# Fitting a minibinder to a bacterial Rieske domain-containing protein

The surface this binder covers is built mostly from loops, with a few strand residues alongside, and it mixes charged, aromatic and aliphatic side chains. It belongs to a bacterial Rieske domain-containing protein, and the sequence here may be just one domain of it.

Target sequence: MTGAEKGWTLRPQAPSIGTVLGPIGQWADGAAREFVFGAGLNAFRMLVVRKGSRVFGYVNLCPHYSLPLNVRADEFLSRDGARIMCRRHLAIFTVEDGMCIDGACIGAALDCVPLQIDPEGQVVIG

Starting minibinder, 87 residues: DDDDYFEDDDYDLPESDFDFSPREARAFLRTARRQLRRLGLSRRGRRLLRRFRRALRRFAKNPRSARNRRALRRAAKGIAKYILRYQ

The predicted pose of the binder on its target:
């Protein structure tokens, strides 16, 4: 089941499939960046994590509280880069599938935004 | 005595972000203990945990008390700020 079937596209101000986020080289290995689409209180916020030659995208909302995961810009990961961490409630999610493995929302998952890397090295939604 | 320009305010963690049910607060405690142990569990880390456990006991007895909710949120914020600074 892909992320497109989970309704991230139905969220307010969601970007179009095919939106280009930038070259993969803009991320250091193990880095995360936030992207914001639209404006106001219901702007669409997502994070992109790079792990080696792969990238992983998620809506920036904790599944239990519907709050952003981060407090400071782009600070989404545990210190060792191995996990996504909610800075507010310390919930821990896997990078590869967004599953909560520690904290109050075990069994829940981040809402996936599927990503591809095109032949020119650009990270693309879809 | 109000000094809004301190660098420590860069960790903007509104207390409302730490609004827990009793079950969620116990889960927070388990994760906080794990993370603080990974950091070496300093004297300050142990004090922060004791403060949170005390607040949790009171909160669990009366979760609707605004005083108990506020004390728990402040204790959680203290732990989160410590972990964010040193993680």
């Amino acid at each position: 089941m892909t992320g497109a079937e989970k309704g991230w596209t139905l969220r307010p101000q969601a970007p179009s499939i095919g939106t280009v986020l930038g070259p993969i080289g803009q991320w250091a290995d193990g880095a995360a960046r936030e992207f914001v689409f639209g404006a106001g209180l219901n702007a669409f916020r997502m994070l992109v994590v790079r792990k080696g030659s792969r990238v992983f995208g998620y809506v920036n909302l904790c599944p239990h509280y519907s709050l952003p995961l981060n407090v400071r810009a782009d600070e989404f990961l545990s210190r060792d880069g191995a996990r996504i961490m909610c800075r507010r409630h310390l919930a821990i999610f896997t990078v590869e599938d967004g599953m909560c493995i520690d904290g109050a929302c075990i069994g829940a998952a981040l809402d996936c935004v599927p990503l591809q890397i095109d032949p020119e090295g650009q990270v693309v939604i879809g | 005595d109000d000094d809004d320009y301190f660098e420590d305010d860069d960790y903007d963690l509104p207390e409302s972000d730490f609004d827990f049910s009793p079950r969620e607060a116990r889960a927070f405690l388990r994760t906080a203990r794990r993370q603080l142990r990974r950091l070496g569990l300093s004297r300050r880390g142990r004090r922060l945990l004791r403060r949170f456990r005390r607040a949790l006991r009171r909160f669990a007895k009366n979760p609707r008390s605004a005083r108990n909710r506020r004390a728990l949120r402040r204790a959680a914020k203290g732990i989160a700020k410590y972990i964010l600074r040193y993680q």

All structures and binding outcomes below come from computer prediction, and none is measured. Each round edits the running best, and its edits carry forward only if the prediction improves.

## Round 1: p.Gln87Asp

Now, when it comes to p.Gln87Asp, predicted binding stays about where it was. The starting design has no reliable placement on the target. In the variant, the binder's C-terminal Asp87 rests against target Arg79 and forms a salt bridge with target Arg87. That pairing is chemically sensible but brings no clear gain, so the binder keeps Gln87.

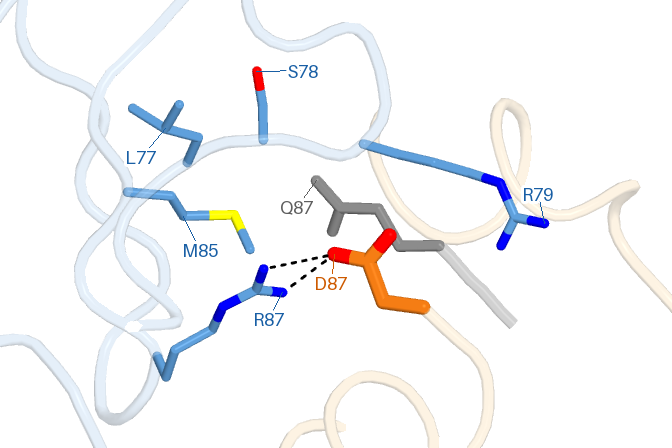
The p.Gln87Asp edit, old side chain in gray and new in orange, with target residues including Arg79 and Arg87 in blue. Each close-up shows one of several predicted models, with close polar atoms joined by dashes; the text goes by what most predictions agree on, which may be fewer bonds.

## Round 2: p.Leu13Met and p.Phe28Arg

The modelled interface for p.Leu13Met with p.Phe28Arg is likely worse than that of the running best. One edit puts a more flexible hydrophobic residue in the binder's N-terminal loop, and the other trades a ring in helix 1 for a positive charge. Neither design docks convincingly, so contacts cannot explain the drop.

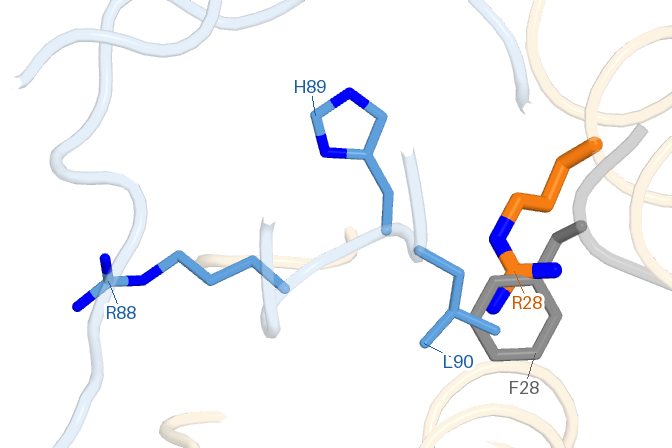
The p.Phe28Arg edit with target Arg88, His89 and Leu90.

## Round 3: p.Phe18Tyr and p.Ile83Val

If p.Phe18Tyr and p.Ile83Val are applied, binding is expected to go up. The previously unplaced binder now settles on the target. Its loop residue Tyr18 lies against target Arg88 and His89 and hydrogen-bonds to the Arg88 backbone, while Val83 in its helix 3 meets target Leu90.

Tyrosine adds a hydroxyl that may help fix the loop in place, and valine offers a compact hydrophobic partner for leucine. Either edit could be responsible, and both carry forward.

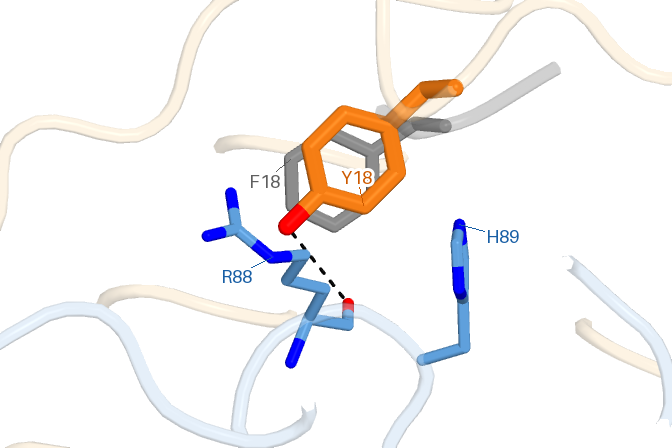
The p.Phe18Tyr edit with target Arg88 and His89.

## Round 4: p.Asp10Pro and p.Ala80Val

After p.Asp10Pro and p.Ala80Val, computed affinity is about the same. In the binder's loop, Asp10 makes a backbone hydrogen bond to target Arg72, whereas proline only leans on that residue. In helix 3, Ala80 grazes target Arg88 and Leu90, and valine makes fuller contact with Leu90. However, binder Phe28 loses its hold on the same leucine. Gains and losses may cancel, and neither edit stays.

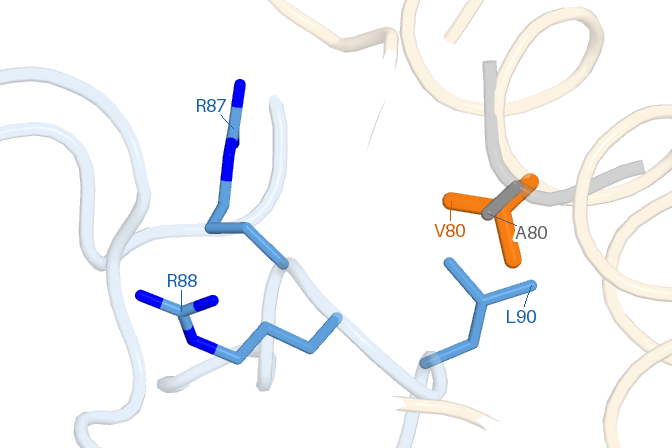
The p.Ala80Val edit with target Arg87, Arg88 and Leu90.

## Round 5: p.Glu24Arg

When it comes to p.Glu24Arg, predicted binding gets worse. Glu24, in the binder's helix 1, hydrogen-bonds to target His64 and sits against both His64 and Tyr65. With arginine, the binder can no longer be placed reliably. A long, positive side chain is probably a poor substitute for an acid that can accept a hydrogen bond from histidine.

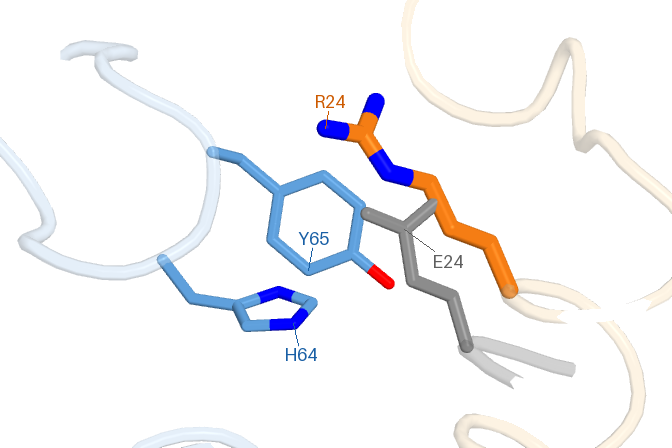
The p.Glu24Arg edit with target His64 and Tyr65.

## Round 6: p.Phe20Val, p.Phe28Leu and p.Leu84Glu

The computed interface for p.Phe20Val, p.Phe28Leu and p.Leu84Glu is likely far worse than that of the running best. Beforehand, the binder's loop residue Phe20 touches target His89, its Phe28 covers target His89 and Leu90, and its helix 3 residue Leu84 rests on target Arg87. Afterward, no dependable binding arrangement remains. Losing two rings and adding a charge plausibly removes too much hydrophobic packing, though the blame cannot be divided.

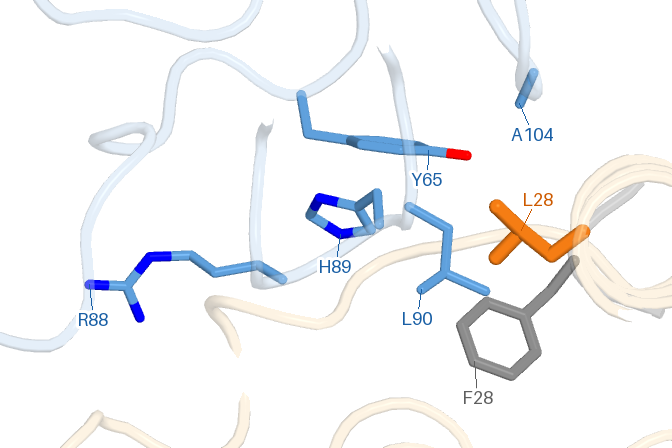
The p.Phe28Leu edit with target residues including His89 and Leu90.

## Round 7: p.Phe20His and p.Glu24Tyr

If the binder takes p.Phe20His and p.Glu24Tyr, binding is predicted to go down. Binder position 20 exchanges packing against target His89 for a hydrogen bond to target Tyr65. Binder Tyr24 still touches target His64, but lacks glutamate's hydrogen bond to it and the contact with Tyr65. The new polar contact apparently does not cover these losses, and either edit could be the costly one.

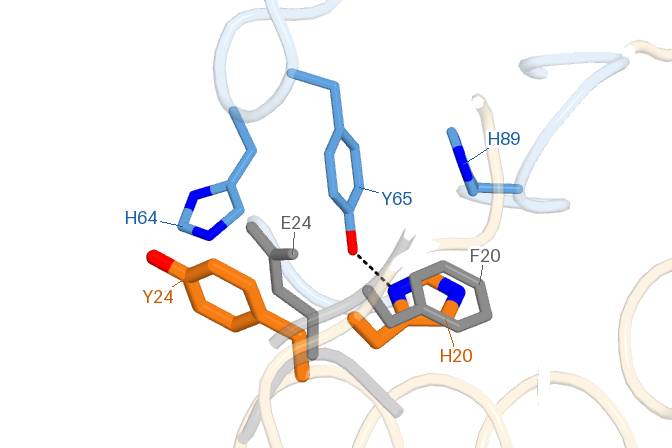
The p.Glu24Tyr and p.Phe20His edits with target His64, Tyr65 and His89.

## Round 8: p.Thr31Val

After p.Thr31Val, predicted affinity is higher. Thr31, in the binder's helix 1, contacts target Leu90 and Gly103, while valine contacts Leu90 and Asp102. Elsewhere, binder Leu84 picks up target Val71.

Valine has nearly the shape of threonine, with a methyl in place of the hydroxyl. A likely explanation is that a fully nonpolar side chain of the same size sits more comfortably beside the target's leucine. The edit joins the running best.

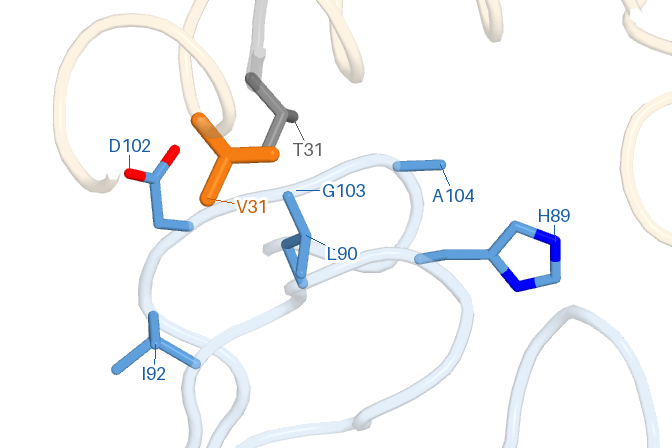
The p.Thr31Val edit with target residues including Leu90, Asp102 and Gly103.

## Round 9: p.Arg23Ala

Now, with p.Arg23Ala, modelled binding stays roughly where it was. The binder's Arg23, in helix 1, only brushes target Ala104, and alanine makes no lasting contact. Binder Leu84 also lets go of target Val71 at no evident cost. The arginine seems to contribute little, but without a gain it stays.

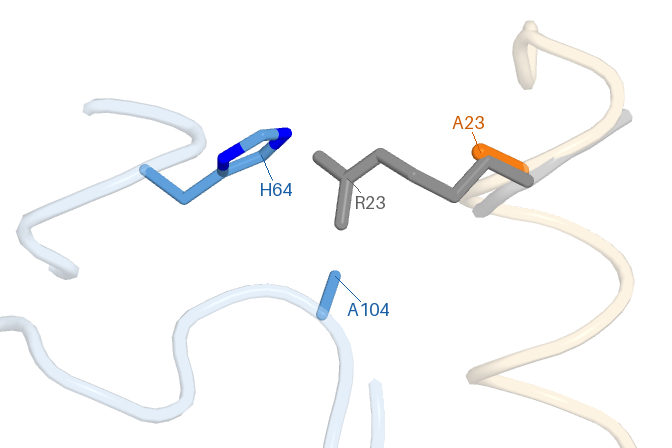
The p.Arg23Ala edit with target His64 and Ala104.

## Round 10: p.Val31Leu and p.Arg34Ala

The predicted interface for p.Val31Leu with p.Arg34Ala is likely much worse than that of the running best. Binder Val31 fits against target Leu90 and Asp102, and binder Arg34, one helical turn along, forms a salt bridge with that aspartate. The variant has no trustworthy placement. Alanine cannot make the bridge and leucine may crowd the site, but this round cannot separate those effects.

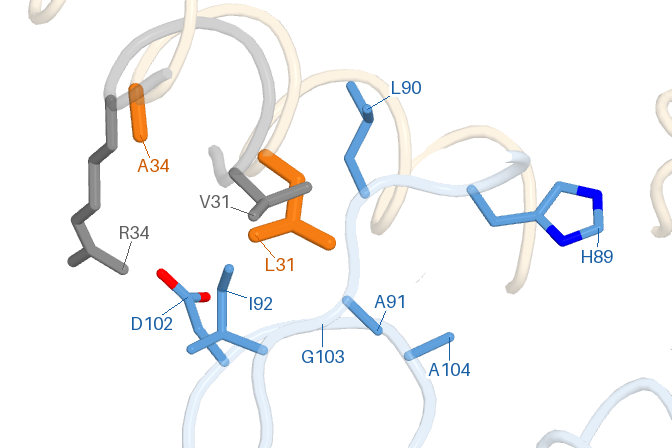
The p.Val31Leu and p.Arg34Ala edits with target residues including Leu90, Ile92 and Asp102.

## Round 11: p.Tyr86Ala

If p.Tyr86Ala is applied, binding is expected to stay about flat. At this position in the binder's helix 3, tyrosine and alanine both merely skim target Arg79. Next door, binder Gln87 loses a hydrogen bond to the backbone of target Leu77 and its contact with target Ser78. The ring looks dispensable in this design, though the edit is not kept.

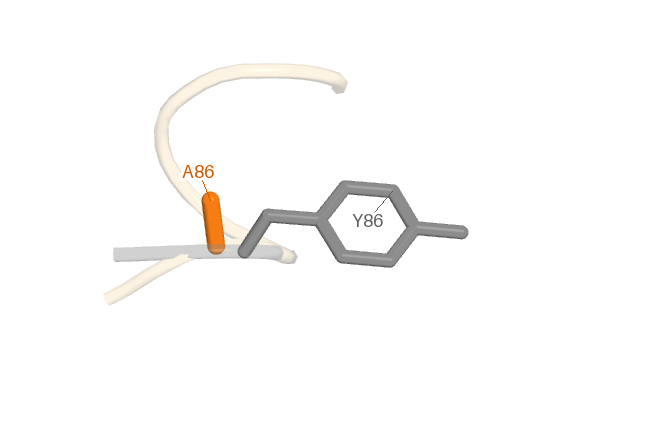
The p.Tyr86Ala edit, with no target residue near enough to draw.

## Round 12: p.Glu24Asp and p.Arg30Met

After p.Glu24Asp and p.Arg30Met, both in helix 1, modelled affinity is essentially unchanged. Binder Asp24 keeps the hydrogen bond to target His64, adds one to Tyr65, and packs against target Ala104 instead of those rings. Methionine gives up binder Arg30's salt bridge to target Asp102, while binder Val31 gains target Gly103. That bridge may be expendable, or the new contacts may compensate. Neither edit carries forward.

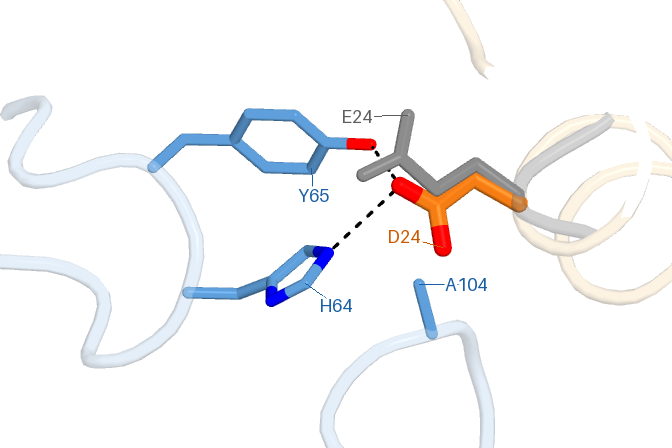
The p.Glu24Asp edit with target His64, Tyr65 and Ala104.

## Round 13: p.Leu13Ile, p.Asp17Ser and p.Asp19Asn

When it comes to the loop edits p.Leu13Ile, p.Asp17Ser and p.Asp19Asn, predicted binding gets better. Binder Ile13 retains leucine's contact with target Arg88 and also reaches target Val71. Binder Ser17 replaces aspartate's salt bridge to Arg88 with a hydrogen bond and packing, loses target Leu67, and keeps its backbone hydrogen bond to target His89. Binder position 19 has no persistent contact either way.

Elsewhere, binder Asp10 and Gln87 gain backbone hydrogen bonds to target Arg72 and Arg79, respectively. Gln87 releases target Leu77, and binder Leu84 shifts from target Val71 to Leu90. The very acidic loop may seat better with less charge and a differently branched side chain, but no single edit can claim the gain. All three are kept.

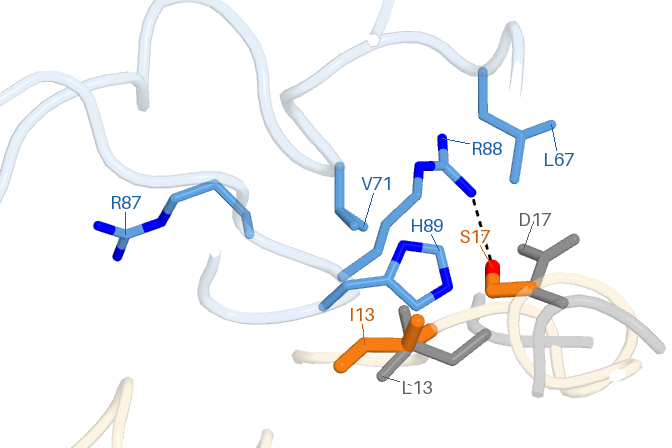
The p.Asp17Ser and p.Leu13Ile edits with target residues including Val71, Arg88 and His89.

## Round 14: p.Tyr86Asn

The modelled interface for p.Tyr86Asn is likely worse than that of the running best. Old and new residues hardly reach target Arg79, so the effect looks indirect. Binder Asp10 and Gln87 lose their backbone hydrogen bonds to target Arg72 and Arg79, and binder Leu84 leaves target Leu90. Since alanine is tolerated here in an earlier design, asparagine's weaker preference for helices is a more plausible cause than the missing ring.

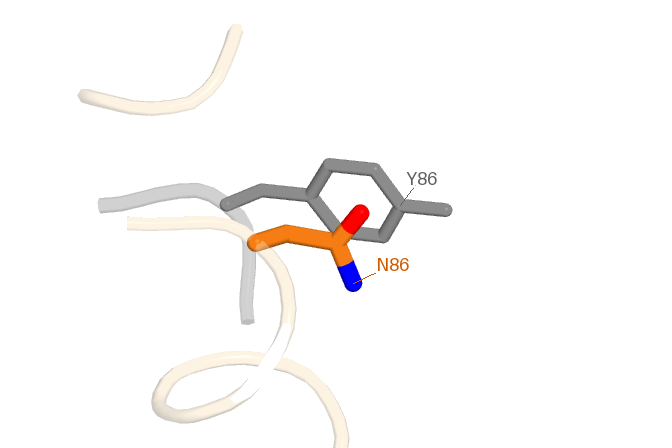
The p.Tyr86Asn edit, with no target residue close enough to show.

## Round 15: p.Ser17Thr and p.Phe20Glu

If p.Ser17Thr and p.Phe20Glu go into the binder's loop, binding is predicted to fall sharply. Threonine keeps the backbone hydrogen bond to target His89 and touches target Leu67, but loses serine's contacts with target Arg88. Where phenylalanine lies against target Tyr65 and His89, glutamate finds no stable partner. This fits a need for a hydrophobic ring at binder position 20, although threonine may share the blame.

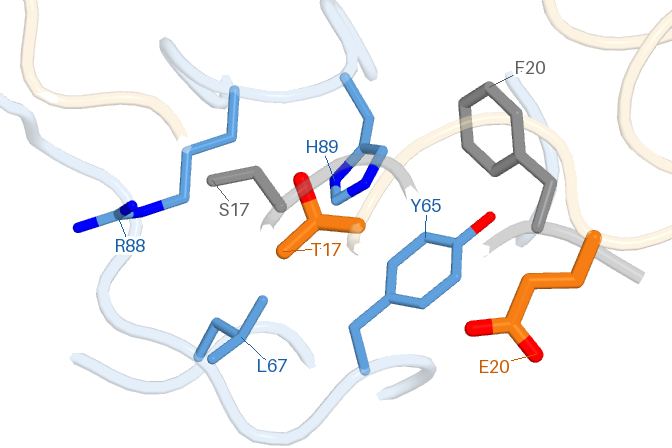
The p.Ser17Thr and p.Phe20Glu edits with target Tyr65, Leu67, Arg88 and His89.

## Round 16: p.Glu24Asp

After p.Glu24Asp alone, computed affinity is about the same. Like glutamate, aspartate hydrogen-bonds to target His64 and rests against His64 and Tyr65. Binder Asp10 loses its bond to target Arg72, and binder Phe20 its contact with Tyr65, without a clear penalty. The acidic group seems to matter more than side-chain length, and the binder keeps Glu24.

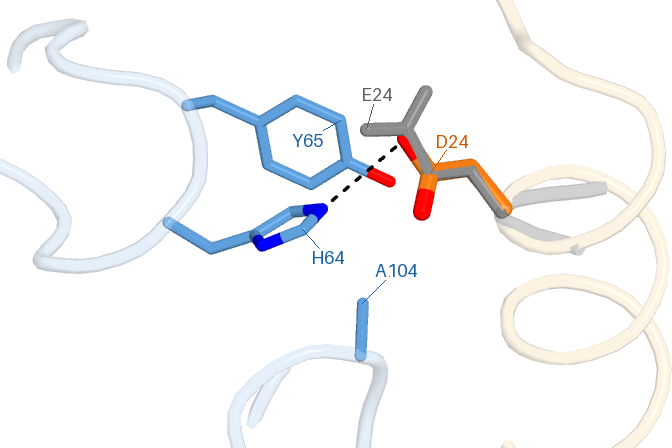
The p.Glu24Asp edit beside target His64, Tyr65 and Ala104.

## Round 17: p.Arg34Asn

Now, when it comes to p.Arg34Asn, predicted binding gets worse. The salt bridge from this helix 1 position to target Asp102 becomes a hydrogen bond from a shorter, neutral side chain. Binder Arg30 forms its own bridge to the aspartate without rescuing the design, which suggests that the placement of the positive charge matters. The binder keeps Arg34.

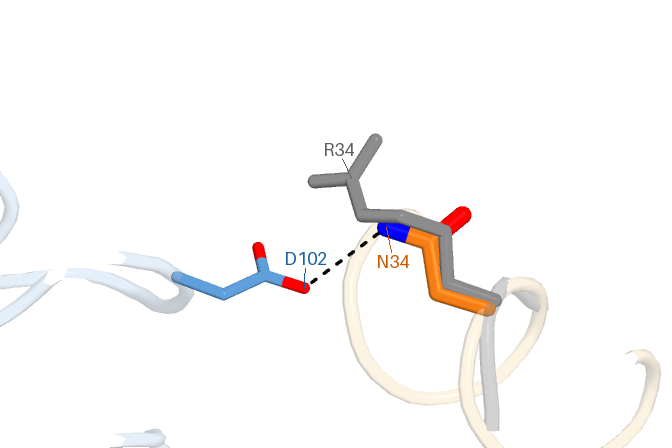
The p.Arg34Asn edit with target Asp102.

## The resulting design and what the target favors

The overall best comes from round 13 and carries p.Leu13Ile, p.Asp17Ser, p.Phe18Tyr, p.Asp19Asn, p.Thr31Val and p.Ile83Val. It is predicted to bind far better than the start, with a confidently modelled interface.

Final sequence: DDDDYFEDDDYDIPESSYNFSPREARAFLRVARRQLRRLGLSRRGRRLLRRFRRALRRFAKNPRSARNRRALRRAAKGIAKYVLRYQ

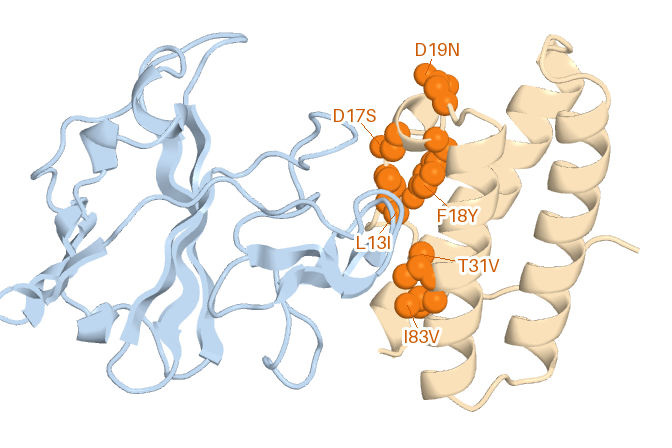
The whole final complex, with the target in pale blue, the binder in pale orange and side chains that differ from the start as orange spheres.

The predictions favor a binder that surrounds target Arg88, His89 and Leu90. The binder's loop meets the first two with aliphatic Ile13, small polar Ser17 and aromatic Tyr18 and Phe20. Its helices cover the leucine with hydrophobic Phe28, Val31, Val83 and Leu84. Of these choices, only Val31 is isolated by a single edit.

Around that center, the predictions favor an acid of either length at binder position 24, facing target His64, and arginine at binder position 34, facing target Asp102. Binder positions 23 and 86 tolerate alanine.

On the binder, they argue against arginine at 24 and asparagine at 34 or 86. They also disfavor every tested combination that replaces Phe20 or Phe28 or enlarges Val31, although those warnings rest on grouped edits.